# Reading an antibody interface on a STAS domain

The surface this antibody Fv covers is a patch of helices and adjoining loops on a STAS domain-containing protein from Streptomyces. It offers a tryptophan, cysteines and leucines among charged and polar side chains.

Target: MEDQWPAQLENCRVACPAGELDLATTLDFATLLRGTAPAAGADWLIVDLSRVTFMDCSPLRDLCTAWNRSRATGRWTRVVYDQAQIGRLLRLTSLQEQFPRYASIDDAWHEHDIGTAA

Starting Fv: VH: QVQLVQSGAEVKKPGASVKVSCKASGYTFSDFDISWVRQAPGQGLEWMGVIYTSGNTKYAQKLQGRVTMTTDTSTSTAYMELRSLRSDDTAVYYCARNMPVDLDVWGQGTTVTVSS VL: DIQMTQSPSSLSASVGDRVTITCRASEDVLFLFSWYQQKPGKAPKLLIYAADDLQTGVPSRFSGSGSGTDFTLTISSLQPEDFATYYCQQQLGEYTFGQGTKLEIK

Modelled complex:
């Protein structure tokens, strides 16, 4: 299944925000996650947070909205990060199980996360 | 169509155990967590716990030590077992599909009556 | 535990009325907040998620507002089918529900 997926990867959109994600940037971030068309927001989505330097609770709502949109059509939203601050934020909000850590875009695409329970 | 169908009503004596099943259809079962919520007669909703797709669980503090939640992905079924039943465990037990900020799809409920 | 307190506990209103139900959390729950409707003998039904987002298939007369600790469910023009009990819920910690608001339609 995965091995036919140059096509699956081609259907997988990657969003790479950088810098600070907070209330001031939430509309831009929401637009980035939704994509260029309504149907695109229901695609397979990888959000690469590795270049984010600061993140408060504001963008978490956008991630949850993207997660819901993907799952409504049988797709997924996966998040790439290695910053301890992001991991702690997800744990404090009880979202760490819905957004398990992926170490890289490639890991997120192949479902090889790090820190998934058991 | 997304649907959760629960096992039938149960009548139990105090001290017994009950295991309620919740069979999912219309979606990829392994992609969503399952919460269990109960409602005593004439009362409000009480969250019992959640089983995550990872197999990890989080139980309401009140029920620690008495509840076990499991899943069987091969049959798309979630289970909730409540042990050492008391009369105040009489309730309708619901399973619900757990989303990041809500419980979007609910089973029809399973009535469990605990009577001496 | 985060306690959720609903007001009022019960309410009577006429078809066409604007109805407001409030819920207060004992701690800041951010946007991790939802509203449910339950009719007698039925399972609860999700109305509002993330404090103010309308669930698919829910009539637009329902709306949610608030953040943090104070949340409001509004029905802009009450219909006969809105007779139900309404529950708020938070998902920041151990999930907890409000005690419910029973809405009776005259």
């Amino acid at each position: 299944m995965e091995d036919q997926w140059p096509a699956q990867l081609e259907n997988c959109r990657v969003a790479c925000p950088a810098g600070e994600l907070d209330l001031a940037t939430t509309l831009d971030f929401a637009t980035l996650l939704r994509g260029t068309a309504p149907a695109a927001g229901a695609d397979w989505l990888i959000v690469d947070l590795s270049r984010v330097t600061f993140m408060d609770c504001s963008p978490l709502r956008d991630l949850c909205t993207a997660w819901n949109r993907s799952r409504a059509t049988g797709r997924w939203t996966r998040v790439v990060y290695d910053q301890a601050q992001i991991g702690r934020l997800l744990r404090l909000t009880s979202l760490q199980e819905q957004f398990p850590r992926y170490a890289s875009i490639d890991d997120a695409w192949h479902e090889h996360d790090i820190g998934t329970a058991a | 169509q997304v649907q959760l169908v629960q096992s039938g009503a149960e009548v139990k004596k105090p001290g017994a155990s009950v295991k309620v099943s919740c069979k999912a259809s219309g979606y990829t079962f392994s992609d969503f967590d399952i919460s269990w919520v109960r409602q005593a007669p004439g009362q409000g909703l009480e969250w019992m716990g959640v089983i995550y797709t990872s197999g990890n669980t989080k139980y309401a503090q009140k029920l620690q030590g008495r509840v076990t939640m499991t899943t069987d992905t091969s049959t798309s079924t979630a289970y909730m077992e409540l042990r050492s039943l008391r009369s105040d465990d009489t309730a309708v037990y619901y399973c619900a599909r757990n989303m990041p900020v809500d419980l979007d799809v609910w089973g029809q409920g399973t009535t469990v009556t605990v009577s001496s | 535990d985060i306690q959720m307190t609903q007001s009022p506990s019960s309410l009577s209103a006429s078809v066409g009325d604007r109805v407001t139900i409030t819920c207060r959390a004992s701690e800041d729950v951010l946007f991790l907040f939802s509203w449910y409707q339950q009719k007698p003998g039925k399972a609860p039904k999700l109305l509002i998620y993330a404090a103010d987002d309308l669930q698919t298939g829910v009539p637009s007369r329902f709306s949610g507002s608030g953040s943090g600790t104070d949340f409001t469910l509004t029905i802009s023009s009450l219909q006969p089918e809105d007779f139900a009990t309404y529950y708020c819920q938070q998902q920041l910690g151990e999930y907890t529900f409000g005690q419910g608001t029973k809405l009776e339609i005259k």

Every structure and binding outcome here comes from computation rather than experiment. Numbering is sequential along each chain, following no antibody scheme. Binder residues carry VH or VL; all others belong to the target. Each design modifies the parent sequence, meaning the best so far.

## 1. VH M99I and VH P100R

VH Met99 rests against Trp67 and Asn68, and VH Pro100 against Cys64, Trp67 and Gln98. How would you characterise binding after these swaps?

Prediction: Severely impaired.

No reliable binding pose emerges. A long, charged arginine may fit poorly where compact proline sits, though either swap could be responsible.

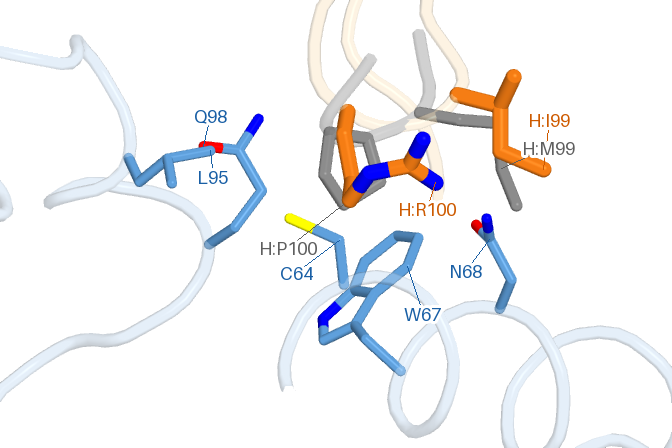
VH P100R and VH M99I near Cys64, Trp67 and Asn68, with old side chains gray, new ones orange and target residues blue. Dashes in these pictures mark polar contacts in a single prediction; the discussion ignores those that don't recur across predictions.

## 2. VH P100L and VL D52N

VH Pro100 lies against Cys64, Trp67 and Gln98, while VL Asp52 forms a salt bridge with Arg61. Do these swaps leave affinity intact?

Prediction: No, affinity drops.

Leucine additionally reaches Leu95 and Phe99, but its neighbours lose packing against Trp67 and Cys64. Asparagine holds Arg61 by a hydrogen bond only. These losses plausibly outweigh the gains.

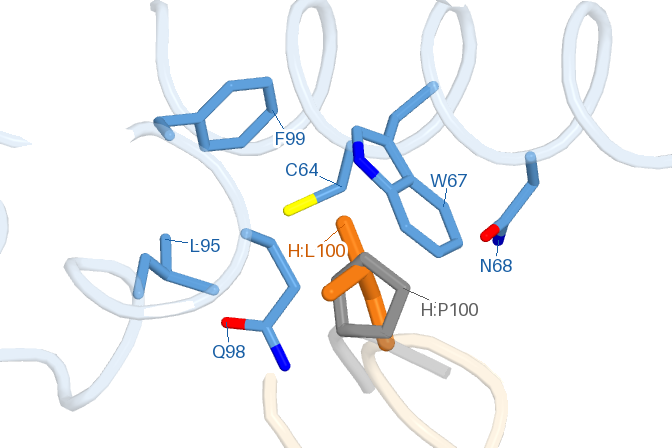
VH P100L among Cys64, Trp67, Leu95, Gln98 and Phe99.

## 3. VH S54W

VH Ser54 hydrogen-bonds to Glu97. Would the tryptophan variant bind more weakly than the parent sequence, or more strongly?

Prediction: Far more weakly, most likely.

The complex cannot be placed with confidence. Tryptophan removes the hydroxyl and probably crowds a site suited to something small and polar.

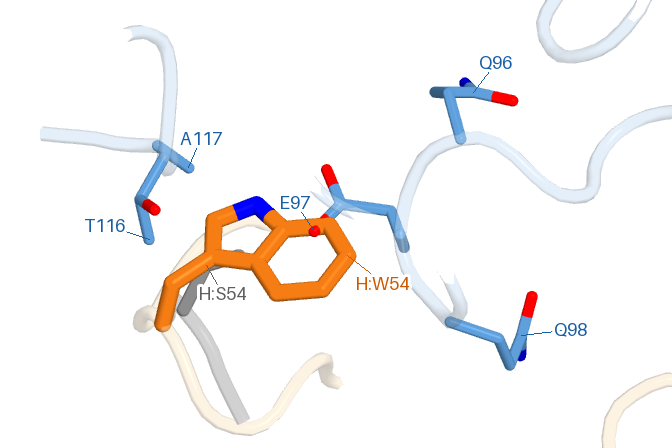
VH S54W overlaid on the parent pose, near Gln96, Glu97 and Gln98.

## 4. VH N56S and VL F31I

VH Asn56 hydrogen-bonds to Glu97, and VL Phe31 covers Leu60, Arg61 and Cys64. What happens to binding?

Prediction: It is greatly impaired.

No dependable pose is found. Both replacements are shorter and may fail to reach their partners.

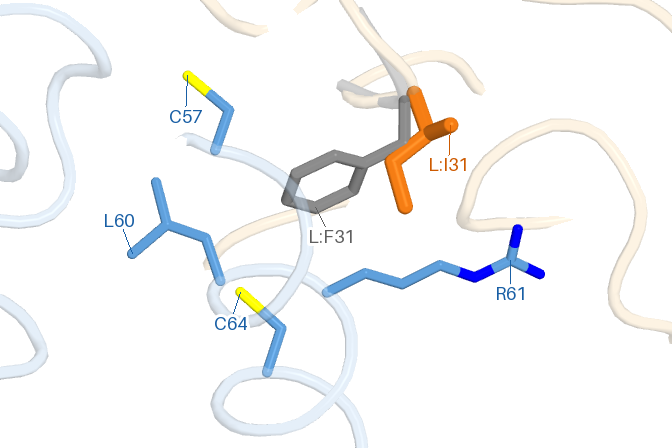
VL F31I overlaid on the parent pose, beside Leu60, Arg61 and Cys64.

## 5. VH M99Q

VH Met99, in CDR-H3, touches Trp67 and Asn68. Is affinity unchanged with glutamine?

Prediction: No, it increases, and the swap is carried forward.

Glutamine keeps Trp67 and releases Asn68. Elsewhere, the VH Asp31 backbone hydrogen-bonds to Arg71, VH Lys58 bonds to Ser94, and VH Asn56 packs against Glu97. A polar side chain of similar length may let the surrounding loops settle better.

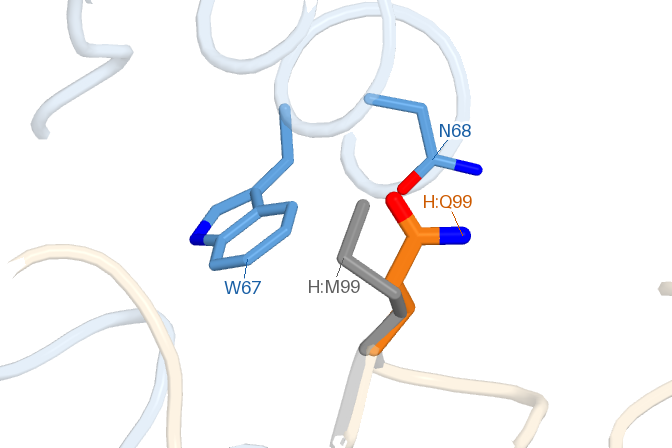
VH M99Q beside Trp67 and Asn68.

## 6. VL F31Y and VL L32E

VL Phe31 contacts Leu60, Arg61 and Cys64, while VL Leu32 touches Thr93. Would binding be weaker or stronger?

Prediction: Much weaker, most likely.

The Fv finds no convincing placement. Burying glutamate's charge could be costly, as could accommodating tyrosine's hydroxyl.

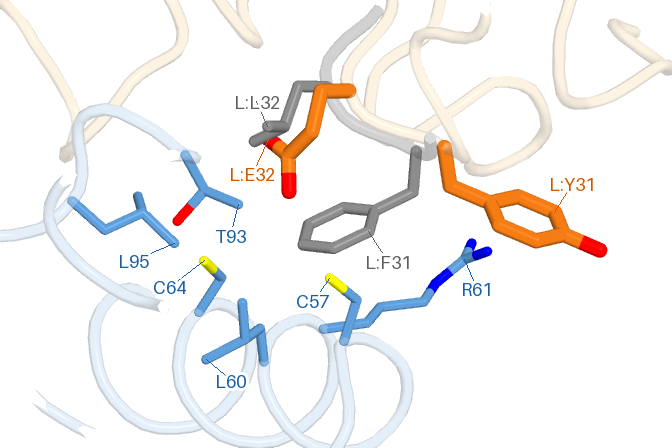
VL F31Y and VL L32E overlaid on the parent pose, near Leu60, Arg61, Thr93 and Leu95.

## 7. VH F32Y and VL L32F

VH Phe32 leans on Trp67 and Arg71, and VL Leu32 on Thr93. How would you describe the outcome?

Prediction: Improved binding, and both swaps join the parent sequence.

Tyrosine keeps the packing and hydrogen-bonds to the Arg71 backbone. VL Phe32 spans Thr93 and Leu95, while VH Lys58 loses its bond to Ser94. Either the added hydrogen bond or the broader hydrophobic contact could explain the gain.

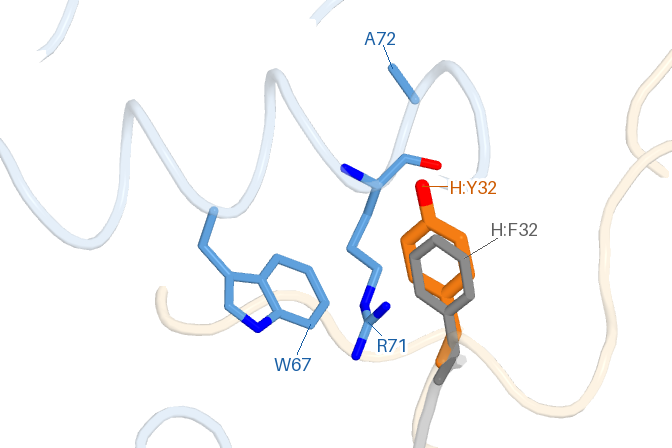
VH F32Y beside Trp67, Arg71 and Ala72.

## 8. VH P100D and VL D52S

VH Pro100 meets Cys64, Trp67 and Gln98, and VL Asp52 pairs with Arg61. Does affinity stay intact?

Prediction: No, it falls steeply.

The Fv adopts a different pose, with the new aspartate forming a salt bridge to Arg34 and touching Thr65. Serine makes no lasting contact. The original, largely nonpolar site probably disfavours a charge, and the lost Arg61 pairing may add to the cost.

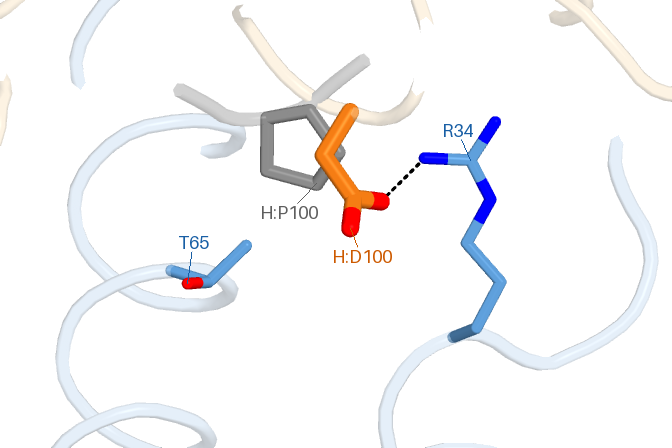
VH P100D near Arg34 and Thr65, with the parent laid onto the variant's pose.

## 9. VH D31L and VL L92I

VH Asp31 engages Arg71 through packing, a salt bridge and a backbone hydrogen bond. VL Leu92 touches Thr93, and its backbone bonds to Ser94. Would this design bind more weakly or more strongly?

Prediction: More strongly, most likely, and both swaps are kept.

VH Leu31 gives up only the salt bridge and extends its packing to Gly74 and Arg75. VL Ile92 repeats the earlier contacts. Wider packing may be worth more than the charge pair, but neither swap is tested alone.

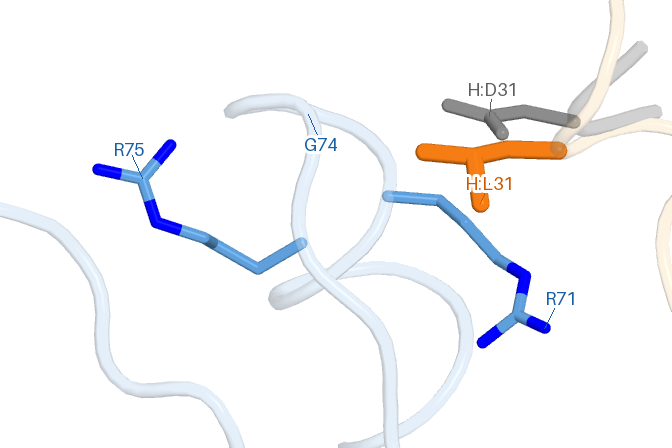
VH D31L beside Arg71, Gly74 and Arg75.

## 10. VL F31M and VL D52G

VL Phe31 and VL Asp52 both engage Arg61, with the ring also covering Leu60 and Cys64. What outcome do you expect?

Prediction: Badly impaired binding.

Methionine keeps Leu60 and Arg61 but misses Cys64, and glycine holds nothing steadily. Removing both a ring and a salt bridge around Arg61 is the likely cost.

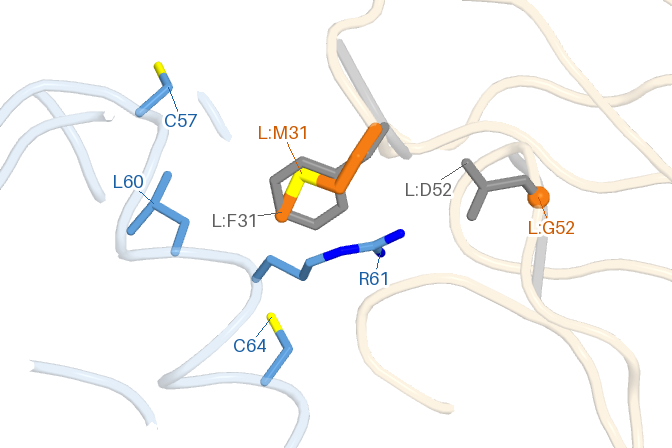
VL F31M and VL D52G near Leu60, Arg61 and Cys64.

## 11. VH Y52S

VH Tyr52, in CDR-H2, lies against Glu97. Does serine leave affinity intact?

Prediction: No, affinity drops sharply.

No trustworthy pose remains. Serine also has a hydroxyl, which suggests that the ring's reach and packing surface are what matter.

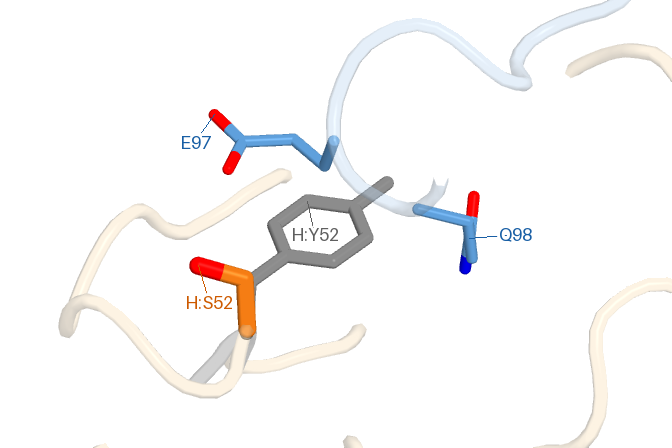
VH Y52S overlaid on the parent pose, near Glu97 and Gln98.

## 12. VH S30A and VH Y32F

VH Ser30 has no stable contact. VH Tyr32 packs against Trp67 and Arg71, and now bonds to the backbones of Arg71 and Ala72. Would binding weaken or strengthen?

Prediction: Probably neither; it is roughly equal, and the parent sequence stays.

Alanine likewise makes no steady contact. Phenylalanine keeps the packing without the hydrogen bonds, while VH Lys58 regains Ser94. The hydroxyl therefore seems to contribute little here.

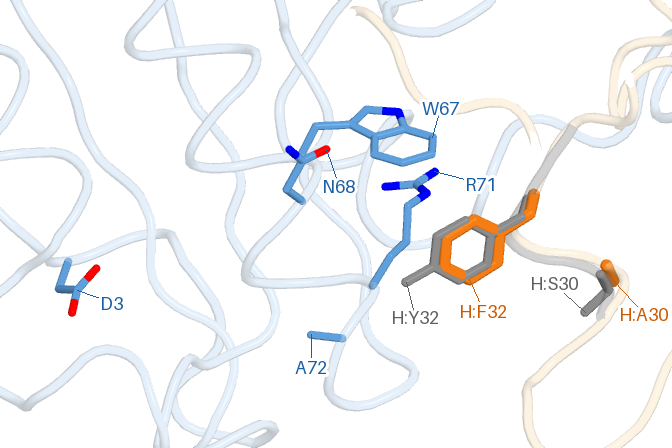
VH Y32F and VH S30A with Trp67, Arg71 and Ala72.

## 13. VH Y52D and VL Q91D

VH Tyr52 rests on Glu97, while VL Gln91 only grazes Thr93 and Ser94. How would you characterise this design's binding?

Prediction: Heavily impaired.

The modelled pose is too uncertain to read. Replacing the ring with an acid may both remove packing and repel Glu97, and the VL swap could contribute too.

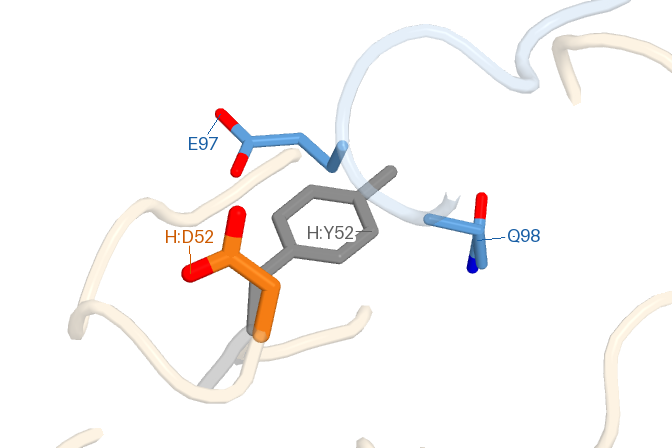
VH Y52D overlaid on the parent pose, near Glu97 and Gln98.

## 14. VH Y32L and VL I92M

VH Tyr32 engages Trp67, Arg71 and Ala72, and VL Ile92 meets Thr93 and Ser94. Is affinity preserved?

Prediction: No, it drops.

Methionine retains its position's contacts. Leucine still touches Trp67 and Arg71 but loses the hydrogen bonds. Since phenylalanine manages without those bonds, the missing ring is a likelier cause, though methionine's flexibility may also matter.

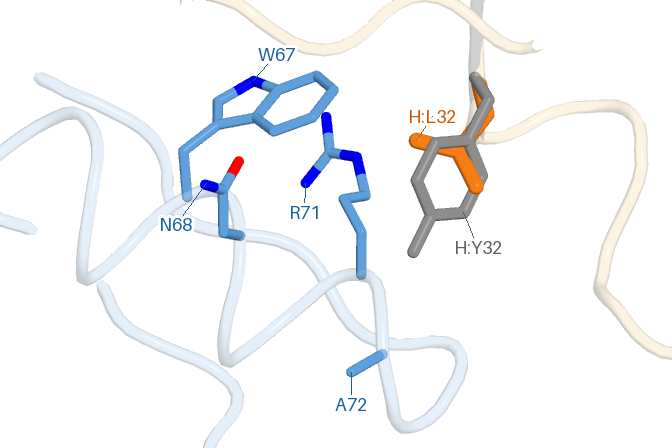
VH Y32L beside Trp67, Arg71 and Ala72.

## 15. VH N56S and VL F31L

VH Asn56 bonds to and packs against Glu97, and VL Phe31 sits over Leu60, Arg61 and Cys64. Would binding be weaker or stronger?

Prediction: Far weaker, most likely.

As in design 4, no credible pose appears. Leucine may be a poor substitute for a flat ring, but both designs share VH N56S, which could explain both results.

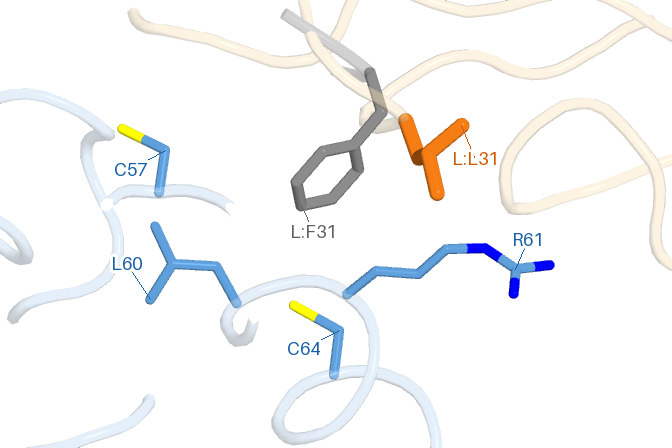
VL F31L overlaid on the parent pose, beside Leu60, Arg61 and Cys64.

## 16. VL F31W

VL Phe31, in CDR-L1, faces Leu60, Arg61 and Cys64. What does tryptophan do to binding?

Prediction: Binding is essentially unchanged, and the swap is not adopted.

Tryptophan keeps Leu60 and Arg61 and trades Cys64 for Cys57. VH Val101 also loses Cys64. The larger ring apparently gains about as much as it gives up.

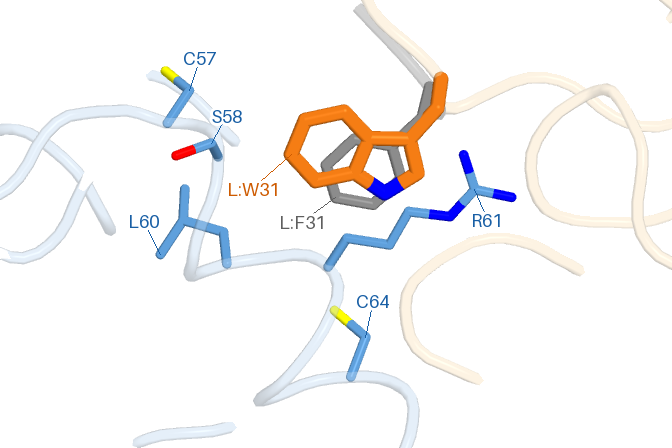
VL F31W among Cys57, Leu60, Arg61 and Cys64.

## What this target wants

Design 9 is the overall best, predicted to bind far better than the start, with a confidently modelled interface. It carries VH D31L, VH F32Y, VH M99Q, VL L32F and VL L92I.

Final Fv: VH: QVQLVQSGAEVKKPGASVKVSCKASGYTFSLYDISWVRQAPGQGLEWMGVIYTSGNTKYAQKLQGRVTMTTDTSTSTAYMELRSLRSDDTAVYYCARNQPVDLDVWGQGTTVTVSS VL: DIQMTQSPSSLSASVGDRVTITCRASEDVLFFFSWYQQKPGKAPKLLIYAADDLQTGVPSRFSGSGSGTDFTLTISSLQPEDFATYYCQQQIGEYTFGQGTKLEIK

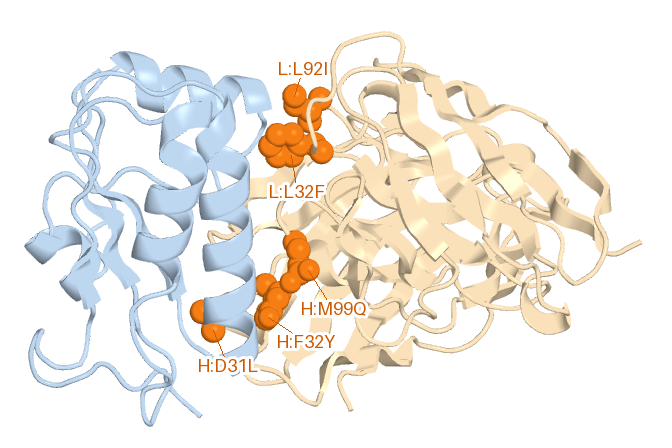
The final complex, with the target pale blue, the binder pale orange and side chains that differ from the start as orange spheres.

Around Trp67 and Arg71, the predictions favour glutamine at VH 99, compact proline at VH 100, an aromatic ring at VH 32 and leucine at VH 31. Around Arg61, they favour phenylalanine or tryptophan at VL 31, with salt bridges from VL Asp52 and the never-varied VL Asp53. Glu97 appears best served by the VH Tyr52 ring and the small hydrogen-bond donors VH Ser54 and VH Asn56, and Thr93 by hydrophobic VL Phe32 and VL Ile92.

The predictions most directly disfavour tryptophan's bulk at VH 54 and loss of the ring at VH 52. Less certainly, because the swaps come in pairs, they argue against placing charge at VH 100 or VL 32, removing the acid at VL 52, or giving up the rings at VH 32 and VL 31.